# Mutating a nanobody against a mayfly cystatin domain

The target is a cystatin domain-containing protein from *Cloeon dipterum*, possibly just one domain of it. The binder is a 120-residue nanobody, numbered sequentially rather than by an antibody scheme.

Target sequence: MSRVVCGGAAPARDASDEVQNVCDQVKPRVEQILGASLTQYRALKYRPQTVAGINYFVKVDTGNGNFLHLRIYKNLKGEVELSGLQEGKTELEEIEYFERHLNFD

Starting nanobody: EVQLVESGGGLVQAGGSLRLSCAASGFTKGIYKMYWYRQAPGKEREWVAAIERGGRTKYADSVKGRFTISRDNSKNTVYLQMNSLKPEDTAVYYCNVIAEVSRGLYRAYWGQGTQVTVSS

Modelled complex:
């Protein structure tokens, strides 16, 4: 079997419970950055990008018409980190690649 | 090293009850959040219930009112009380724990699963 993996992110797909679990792993960091607890935190759509590991670009519904776009890196050991967070997204904005930009301090 | 061991699965008639357990050991930091997931043959694994360190619980709509997640911190064990079981609850049930392995770096740990079969 041959598999070709391009550098761009794959087309958007509906998030599964497996993708939700990946989002849940970084939820503590998301809440830390936002300074708030999120009672709604549901992954809707995502785009994977194969790297040395996987980047996930995920559209998350946080309720009351508020949406986030997350960039999550899962390394080859299965460890995940939040590498990007975009606030103020709208329902109609499609999830897309964006550059990592989080600085933890 | 981290270990998660599920138990309590089995065969039960519709309307019956089962109690699942998941014993967690080997965690050097406190467990942040514990989950139950399930996977029926030919389907994707789906979330069932969650419990946070502070005791807050959440449930999938399909199990609300029938299932109860709880934890015993003295035994580092999480439970799933399953009542009013239906054939569609038939699945392998997995314990899942999320832990921070270093600052800002997380990992999910999974048990091997326990089979629940609900006959009509």
């Amino acid at each position: 079997m041959s598999r070709v993996v391009c550098g761009g992110a794959a087309p958007a797909r509906d998030a599964s419970d497996e993708v939700q679990n990946v989002c849940d792993q970084v939820k503590p960091r998301v809440e830390q950055i936002l300074g708030a607890s999120l009672t709604q935190y549901r992954a809707l759509k995502y785009r994977p990008q194969t790297v040395a590991g996987i980047n996930y670009f995920v559209k998350v519904d946080t309720g009351n018409g508020n949406f986030l776009h997350l960039r999550i890196y899962k390394n080859l050991k299965g460890e995940v980190e939040l590498s990007g967070l975009q606030e103020g997204k709208t329902e109609l904005e499609e999830i897309e690649y964006f550059e990592r930009h989080l600085n933890f301090d | 090293e981290v270990q998660l061991v599920e138990s309590g699965g089995g065969l039960v008639q519709a309307g019956g009850s089962l109690r699942l357990s998941c014993a967690a050991s080997g965690f050097t930091k406190g467990i942040y959040k514990m989950y139950w997931y399930r996977q029926a043959p030919g389907k994707e694994r789906e979330w069932v219930a969650a419990i946070e360190r502070g005791g807050r619980t959440k449930y999938a709509d399909s199990v609300k009112g029938r299932f109860t997640i709880s934890r015993d911190n003295s035994k580092n064990t999480v439970y799933l009380q399953m009542n009013s079981l239906k054939p569609e609850d038939t699945a392998v049930y997995y314990c899942n724990v999320i832990a921070e392995v270093s600052r800002g770096l997380y990992r999910a740990y999974w048990g091997q699963g326990t089979q629940v079969t609900v006959s009509s």

The site centers on a helical stretch of the target from Asp17 to Arg29 and a strand from Gly78 to Glu81, with loop residues Ser16, Thr39 and Lys77 nearby. All structures and effects here come from a model and, though plausible, are unverified by experiment.

Each mutant is compared with the working design, the best so far. Mutated residues belong to the nanobody.

## Ala108→Thr

Ala108→Thr is computed to be strongly unfavorable. The backbone of this CDR3 alanine hydrogen-bonds to target Gln25, whereas the mutant has no reliable placement on the target. A branched side chain may crowd that close approach.

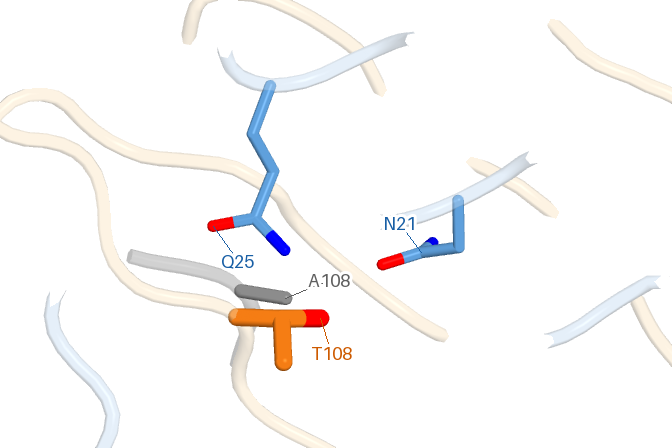
Ala108→Thr near target Asn21 and Gln25, with the old side chain gray, the new one orange and target residues blue. Here and below, any dashes link polar atoms that lie close in one sampled model; some don't hold up in repeat predictions, and the text doesn't count them.

## Tyr32→Phe and Tyr106→Gln

Together, these mutations are predicted to destabilize the complex greatly. Tyr32 in CDR1 rests against target Pro28. Tyr106 in CDR3 covers target Gln25, Val26 and Pro28 and forms a backbone hydrogen bond with Val80. The mutant docks unreliably, perhaps because glutamine cannot replace that broad aromatic surface.

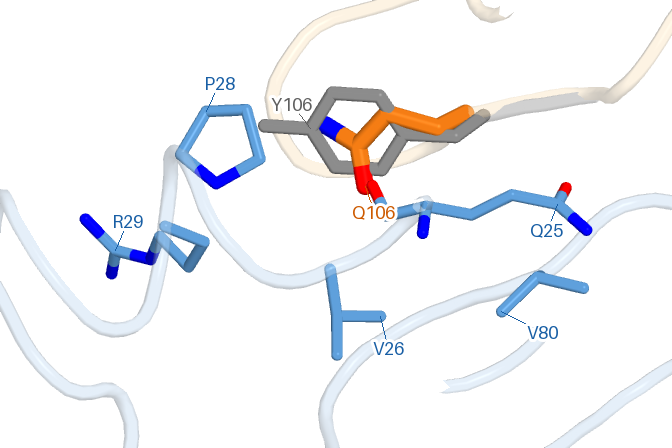
Tyr106→Gln with target Gln25, Val26, Pro28, Arg29 and Val80.

## Tyr32→Trp and Leu105→Glu

This pair is computed to be highly unfavorable, leaving the binding geometry uncertain. Tryptophan adds bulk beside target Pro28, while glutamate puts a negative charge where CDR3's Leu105 lies against target Glu79. Crowding or repulsion could be responsible.

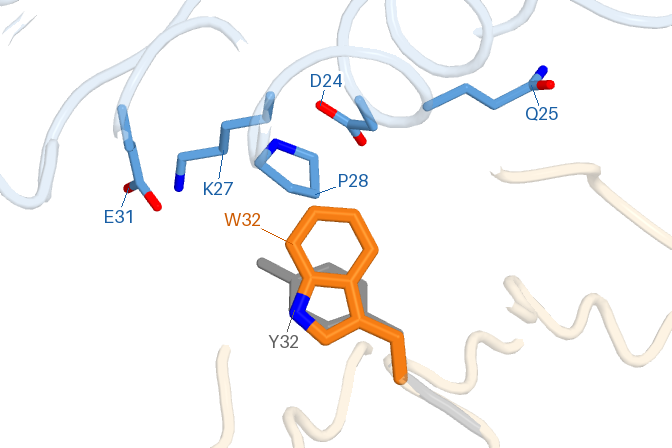
Tyr32→Trp superimposed near target Asp24, Lys27 and Pro28.

## Lys29→Phe and Val101→Ile

A large destabilization is predicted for this mutant, which finds no dependable pose. Lys29 in CDR1 has no lasting target contact, and Val101 in CDR3 leans on target Glu79. Those contacts do not explain the loss.

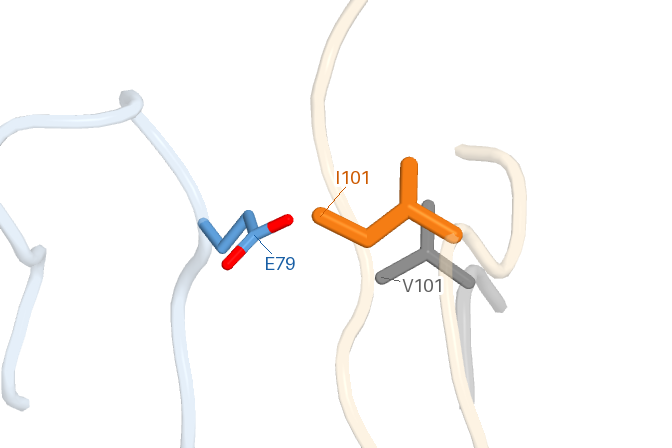
Val101→Ile superimposed beside target Glu79.

## Arg107→Lys

Arg107→Lys is predicted to stabilize the complex and enters the working design. The CDR3 arginine only grazes target Gln25, Lys77, Gly78 and Glu79, while lysine hydrogen-bonds to the backbone of Lys77. Its compact amino group apparently fits this spot better while keeping the positive charge.

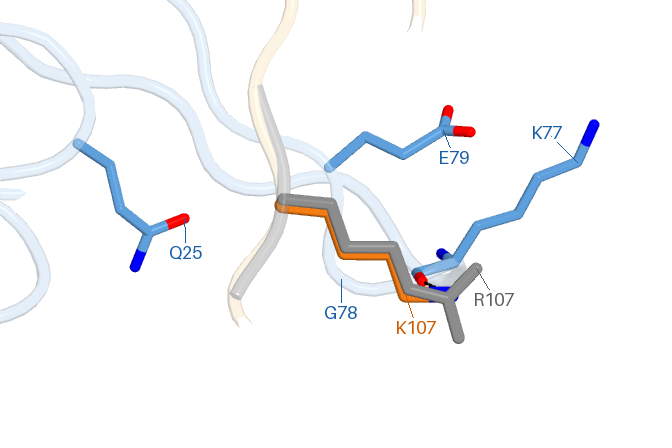
Arg107→Lys with target Gln25, Lys77, Gly78 and Glu79.

## Lys58→Arg and Tyr106→Asn

The combination is computed to be unfavorable. In CDR2, Lys58 skims target Thr39, whereas arginine approaches the like-charged target Arg42. Asn106 keeps the backbone bond to target Val80 and contacts Gln25, adding a hydrogen bond there, but gives up Val26 and Pro28. New packing on target Gly78 and Glu81 seems insufficient compensation.

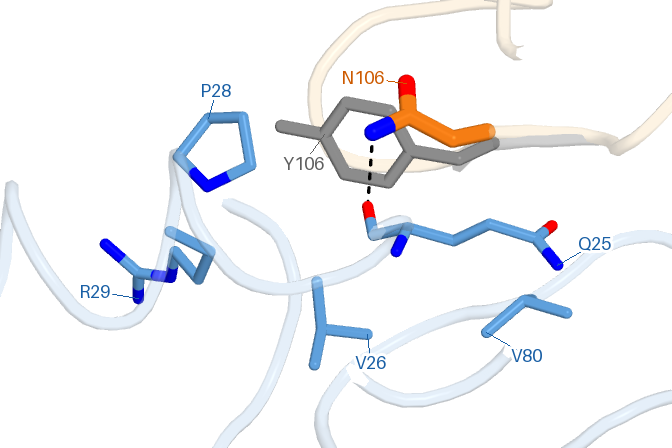
Tyr106→Asn with target Gln25, Val26, Pro28 and Val80.

## Arg103→Lys and Lys107→Tyr

These CDR3 mutations are predicted to be severely destabilizing. Arg103 forms a salt bridge with target Asp105, and Lys107 bonds to the target's Lys77 backbone. Shortening one side chain and making the other aromatic may disrupt both links, and no credible pose emerges.

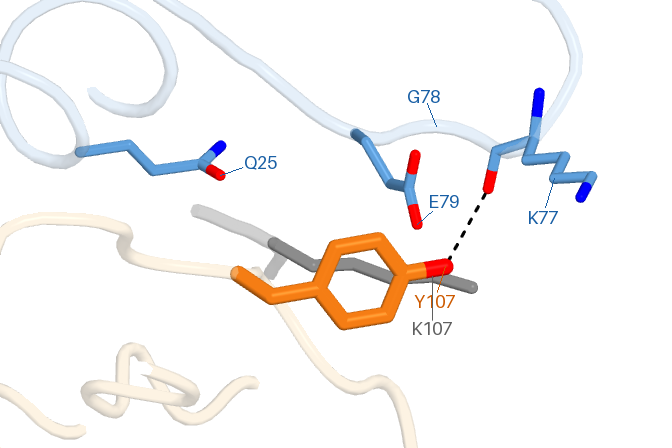
Lys107→Tyr with target Gln25, Lys77, Gly78 and Glu79.

## Tyr35→Arg and Gly104→Met

The computed effect is very unfavorable, with the nanobody's placement unresolved. Tyr35 in CDR1 both packs against and hydrogen-bonds to target Asp24, and Gly104 in CDR3 brushes target Val80, Glu81 and Phe104. Arginine could in principle pair with Asp24, but either long side chain might be hard to accommodate.

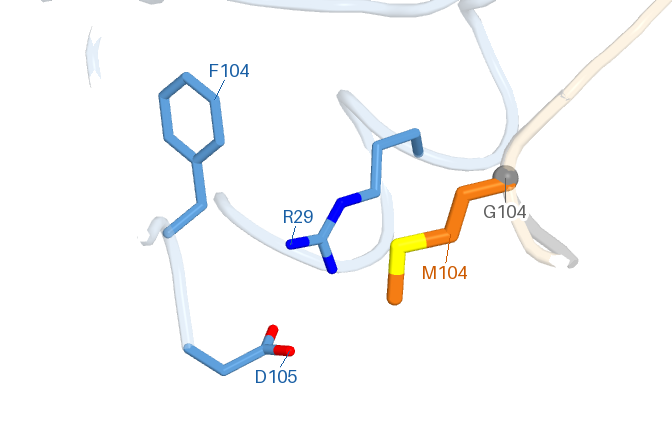
Gly104→Met with target Arg29, Phe104 and Asp105.

## Leu105→Phe and Ala108→Asn

Enlarging both residues is predicted to destabilize the complex sharply. Leu105 sits against target Glu79 and Val80, and Ala108 bonds to target Gln25, but the mutant cannot be placed with confidence. As with threonine, extra bulk at position 108 is a suspect, though phenylalanine may contribute.

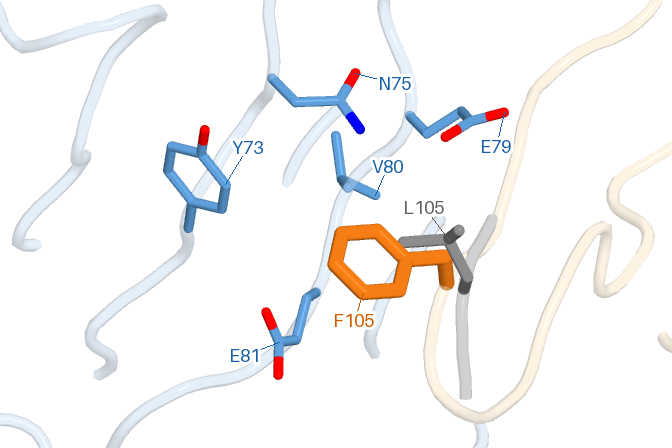
Leu105→Phe with target Glu79, Val80 and Glu81.

## Tyr32→His and Val101→Ile

This mutant is computed to be strongly favorable and becomes the working design. His32 still meets target Pro28, Ile101 still meets target Glu79, and the nanobody's Tyr106 now also reaches target Arg29. A smaller ring and an extra methyl group may seat the loops better. Neither earns sole credit, particularly as Ile101 also appeared in a much poorer mutant.

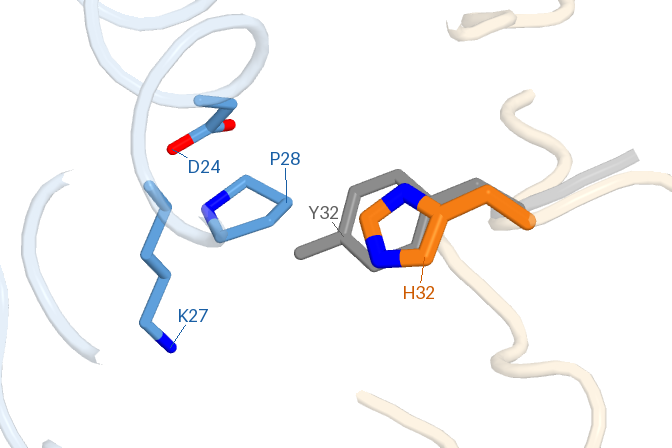
Tyr32→His with target Asp24, Lys27 and Pro28.

## Tyr35→Pro and Leu105→Arg

The model predicts destabilization for this pair. Arg105 retains leucine's packing on target Glu79 and adds salt bridges to Glu79 and Glu81, while the nanobody's Tyr37 gains contact with target Asp17. Pro35 loses tyrosine's now faint contact with target Asp24. Proline may disturb the nanobody's strand enough to mask any benefit from charge pairing.

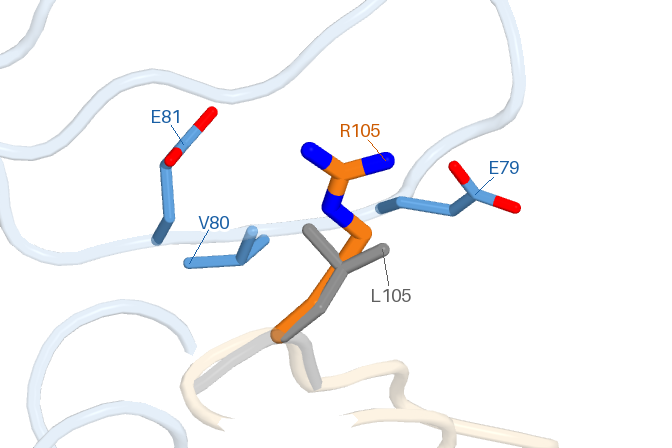
Leu105→Arg with target Glu79, Val80 and Glu81.

## Gly104→Gln

Gly104→Gln is computed to be essentially neutral and is not kept. Glycine lightly touches target Val80 and Glu81, whereas glutamine packs against target Arg29 and Phe104. There is evidently room for this side chain, but added contact need not improve a design.

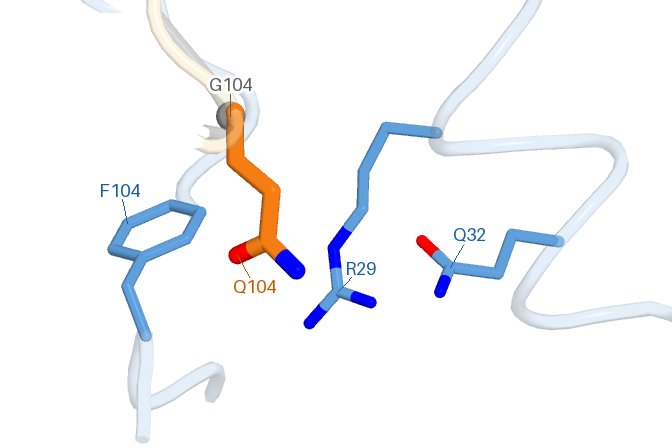
Gly104→Gln with target Arg29, Gln32 and Phe104.

## Asn96→Tyr

Asn96→Tyr is predicted to destabilize the complex substantially. Asparagine, at the base of CDR3, hydrogen-bonds to target Asn21, while tyrosine only glances off Asn21 and Gln25. Three framework links also disappear: Tyr37 to target Asn21, Arg45 to target Glu18, and the Trp47 backbone to target Asp17. The large ring probably pries the framework away from the helix.

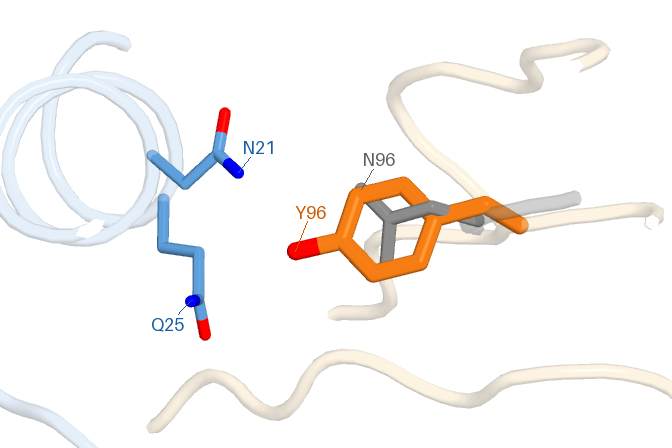
Asn96→Tyr with target Asn21 and Gln25.

## Tyr35→Met and Lys107→Ala

This combination is computed to be decidedly unfavorable. Like tyrosine, Met35 makes only marginal contact, here with target Asn21 and Asp24. Ala107 loses the bond to target Lys77 and merely brushes Gln25, a plausible cause. CDR2 gains a salt bridge from Glu52 to target Lys27 and a hydrogen bond from Lys58 to target Thr39, but its Arg56 comes near that same positive Lys27.

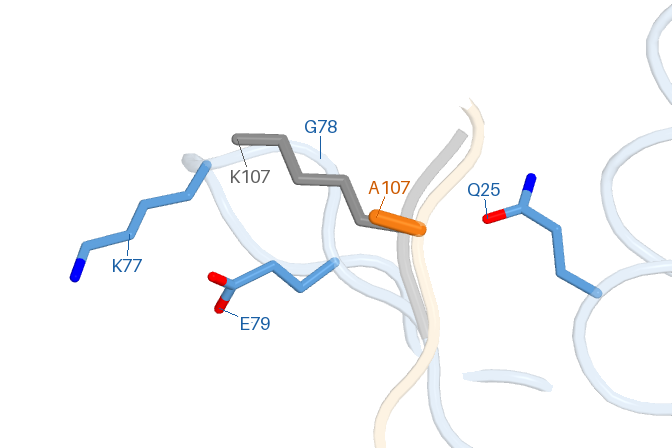
Lys107→Ala with target Gln25, Lys77, Gly78 and Glu79.

## Leu105→Val and Ala108→Val

The two valines are predicted to be heavily destabilizing, and no trustworthy pose remains. Leu105 packs against target Glu79, while Ala108 now packs against target Gln25 as well as bonding to it. Valine may be too short for the first position or too bulky for the second.

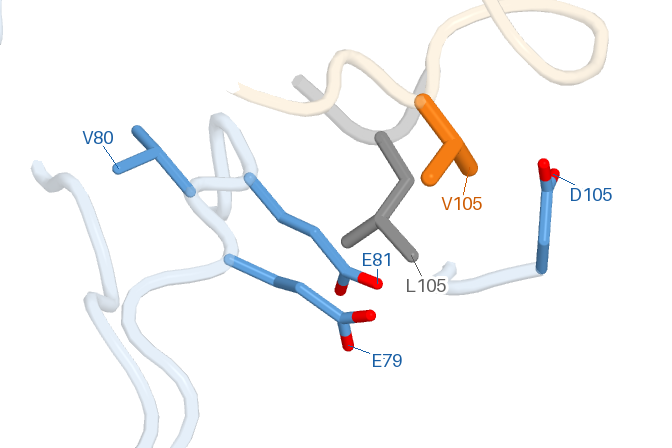
Leu105→Val with target Glu79, Val80 and Glu81.

## Lys29→Phe and Gly30→Ser

These CDR1 mutations are computed to be favorable, and both join the working design. Neither position holds a steady target contact before or after, although framework Glu44 gains a hydrogen bond to target Ser16. The effect may be indirect, through loop shape. Phe29 fared badly in an earlier pairing, so context seems to matter.

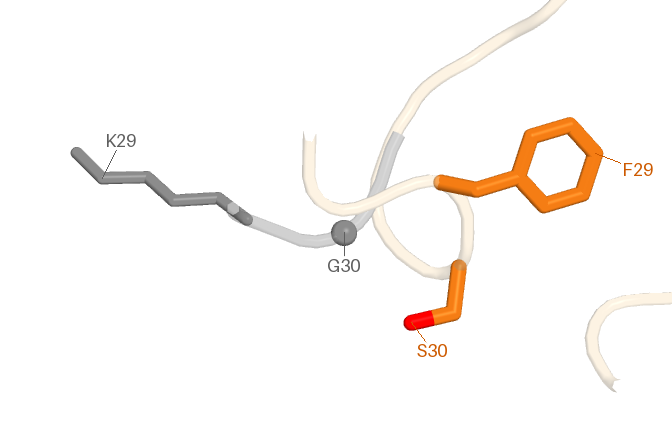
Lys29→Phe and Gly30→Ser, with no target residue near enough to draw.

## Ile98→Val and Tyr106→Gln

Trimming both side chains is predicted to destabilize the complex greatly. Ile98 in CDR3 covers target Asp24 and Gln25, and Tyr106 spans target Gln25, Val26, Pro28 and Arg29. The mutant lacks a convincing pose, probably because too much packing against the helix is removed.

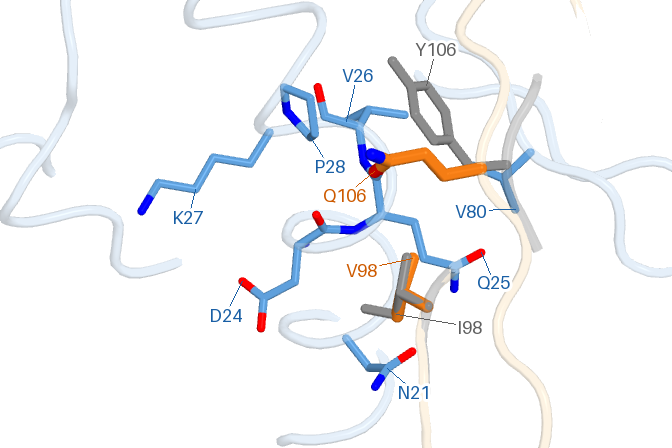
Ile98→Val and Tyr106→Gln superimposed near target Asp24, Gln25, Val26 and Pro28.

## Ile101→Phe

Ile101→Phe alone is computed to be strongly unfavorable. Isoleucine, like the original valine, packs against target Glu79, but phenylalanine leaves the docking uncertain. This position seems to suit a branched aliphatic side chain better than a large flat ring.

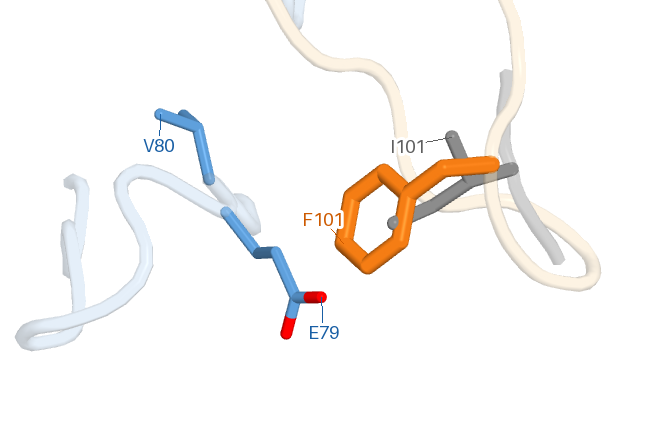
Ile101→Phe superimposed beside target Glu79 and Val80.

## Tyr106→Phe and Ala108→Leu

A major destabilization is predicted for this pair, with no reliable pose. Phenylalanine keeps the ring that covers the target helix but drops its hydroxyl, while leucine adds bulk against target Gln25. Crowding would fit every substitution at position 108, though a role for the hydroxyl cannot be excluded.

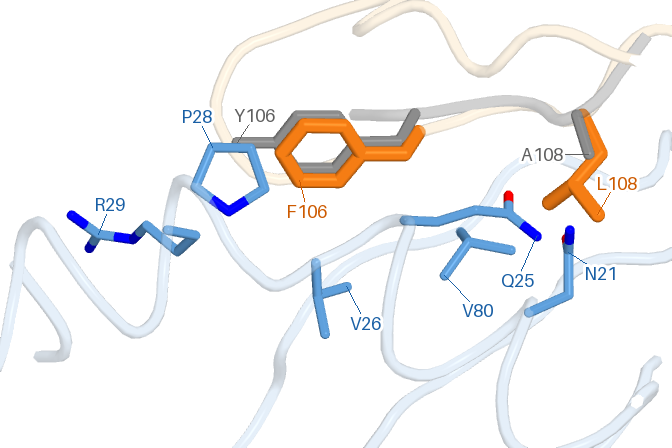
Tyr106→Phe and Ala108→Leu superimposed near target Asn21, Gln25, Pro28 and Arg29.

## What the target wants from a binder

The best design carries Lys29→Phe, Gly30→Ser, Tyr32→His, Val101→Ile and Arg107→Lys. It is computed to be far more favorable than the starting nanobody, with a confidently modelled interface.

Final nanobody: EVQLVESGGGLVQAGGSLRLSCAASGFTFSIHKMYWYRQAPGKEREWVAAIERGGRTKYADSVKGRFTISRDNSKNTVYLQMNSLKPEDTAVYYCNVIAEISRGLYKAYWGQGTQVTVSS

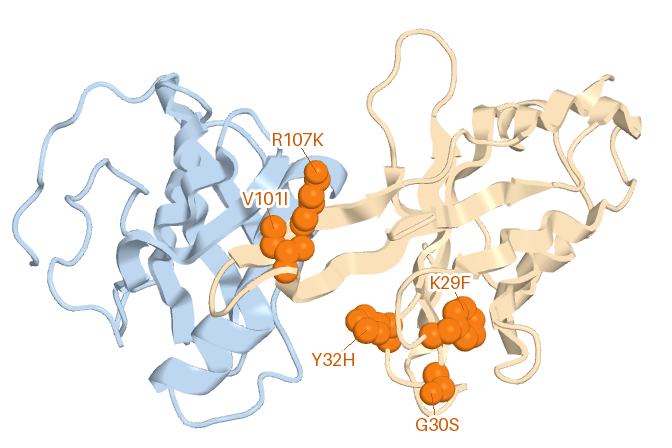
The whole final complex, with the target pale blue, the nanobody pale orange and mutated side chains as orange spheres.

The predictions favor a CDR3 that bridges the target's helix and strand. On the helix, they favor a small polar Asn96 bonding to target Asn21, an aliphatic Ile98 over target Asp24 and Gln25, and a small Ala108 against Gln25. Tyr106 covers target Gln25, Val26, Pro28 and Arg29 while its backbone bonds to Val80. On the strand side, aliphatic Ile101 and Leu105 pack against target Glu79, and Lys107 bonds to the target's Lys77 backbone.

The framework holds the start of the helix in the model. Tyr37 and Trp110 meet target Asn21, Arg45 pairs with target Glu18, Trp47 contacts target Asp17, and Glu44 bonds to target Ser16.

The predictions argue against enlarging positions 96 and 108 or placing phenylalanine at 101, each supported by a single mutation. They also discourage replacing Tyr35, Leu105, Tyr106 or Lys107, though that evidence comes mostly from paired mutations. Extra contacts, even salt bridges, do not guarantee a predicted gain, so preserving the close fit along the helix takes priority.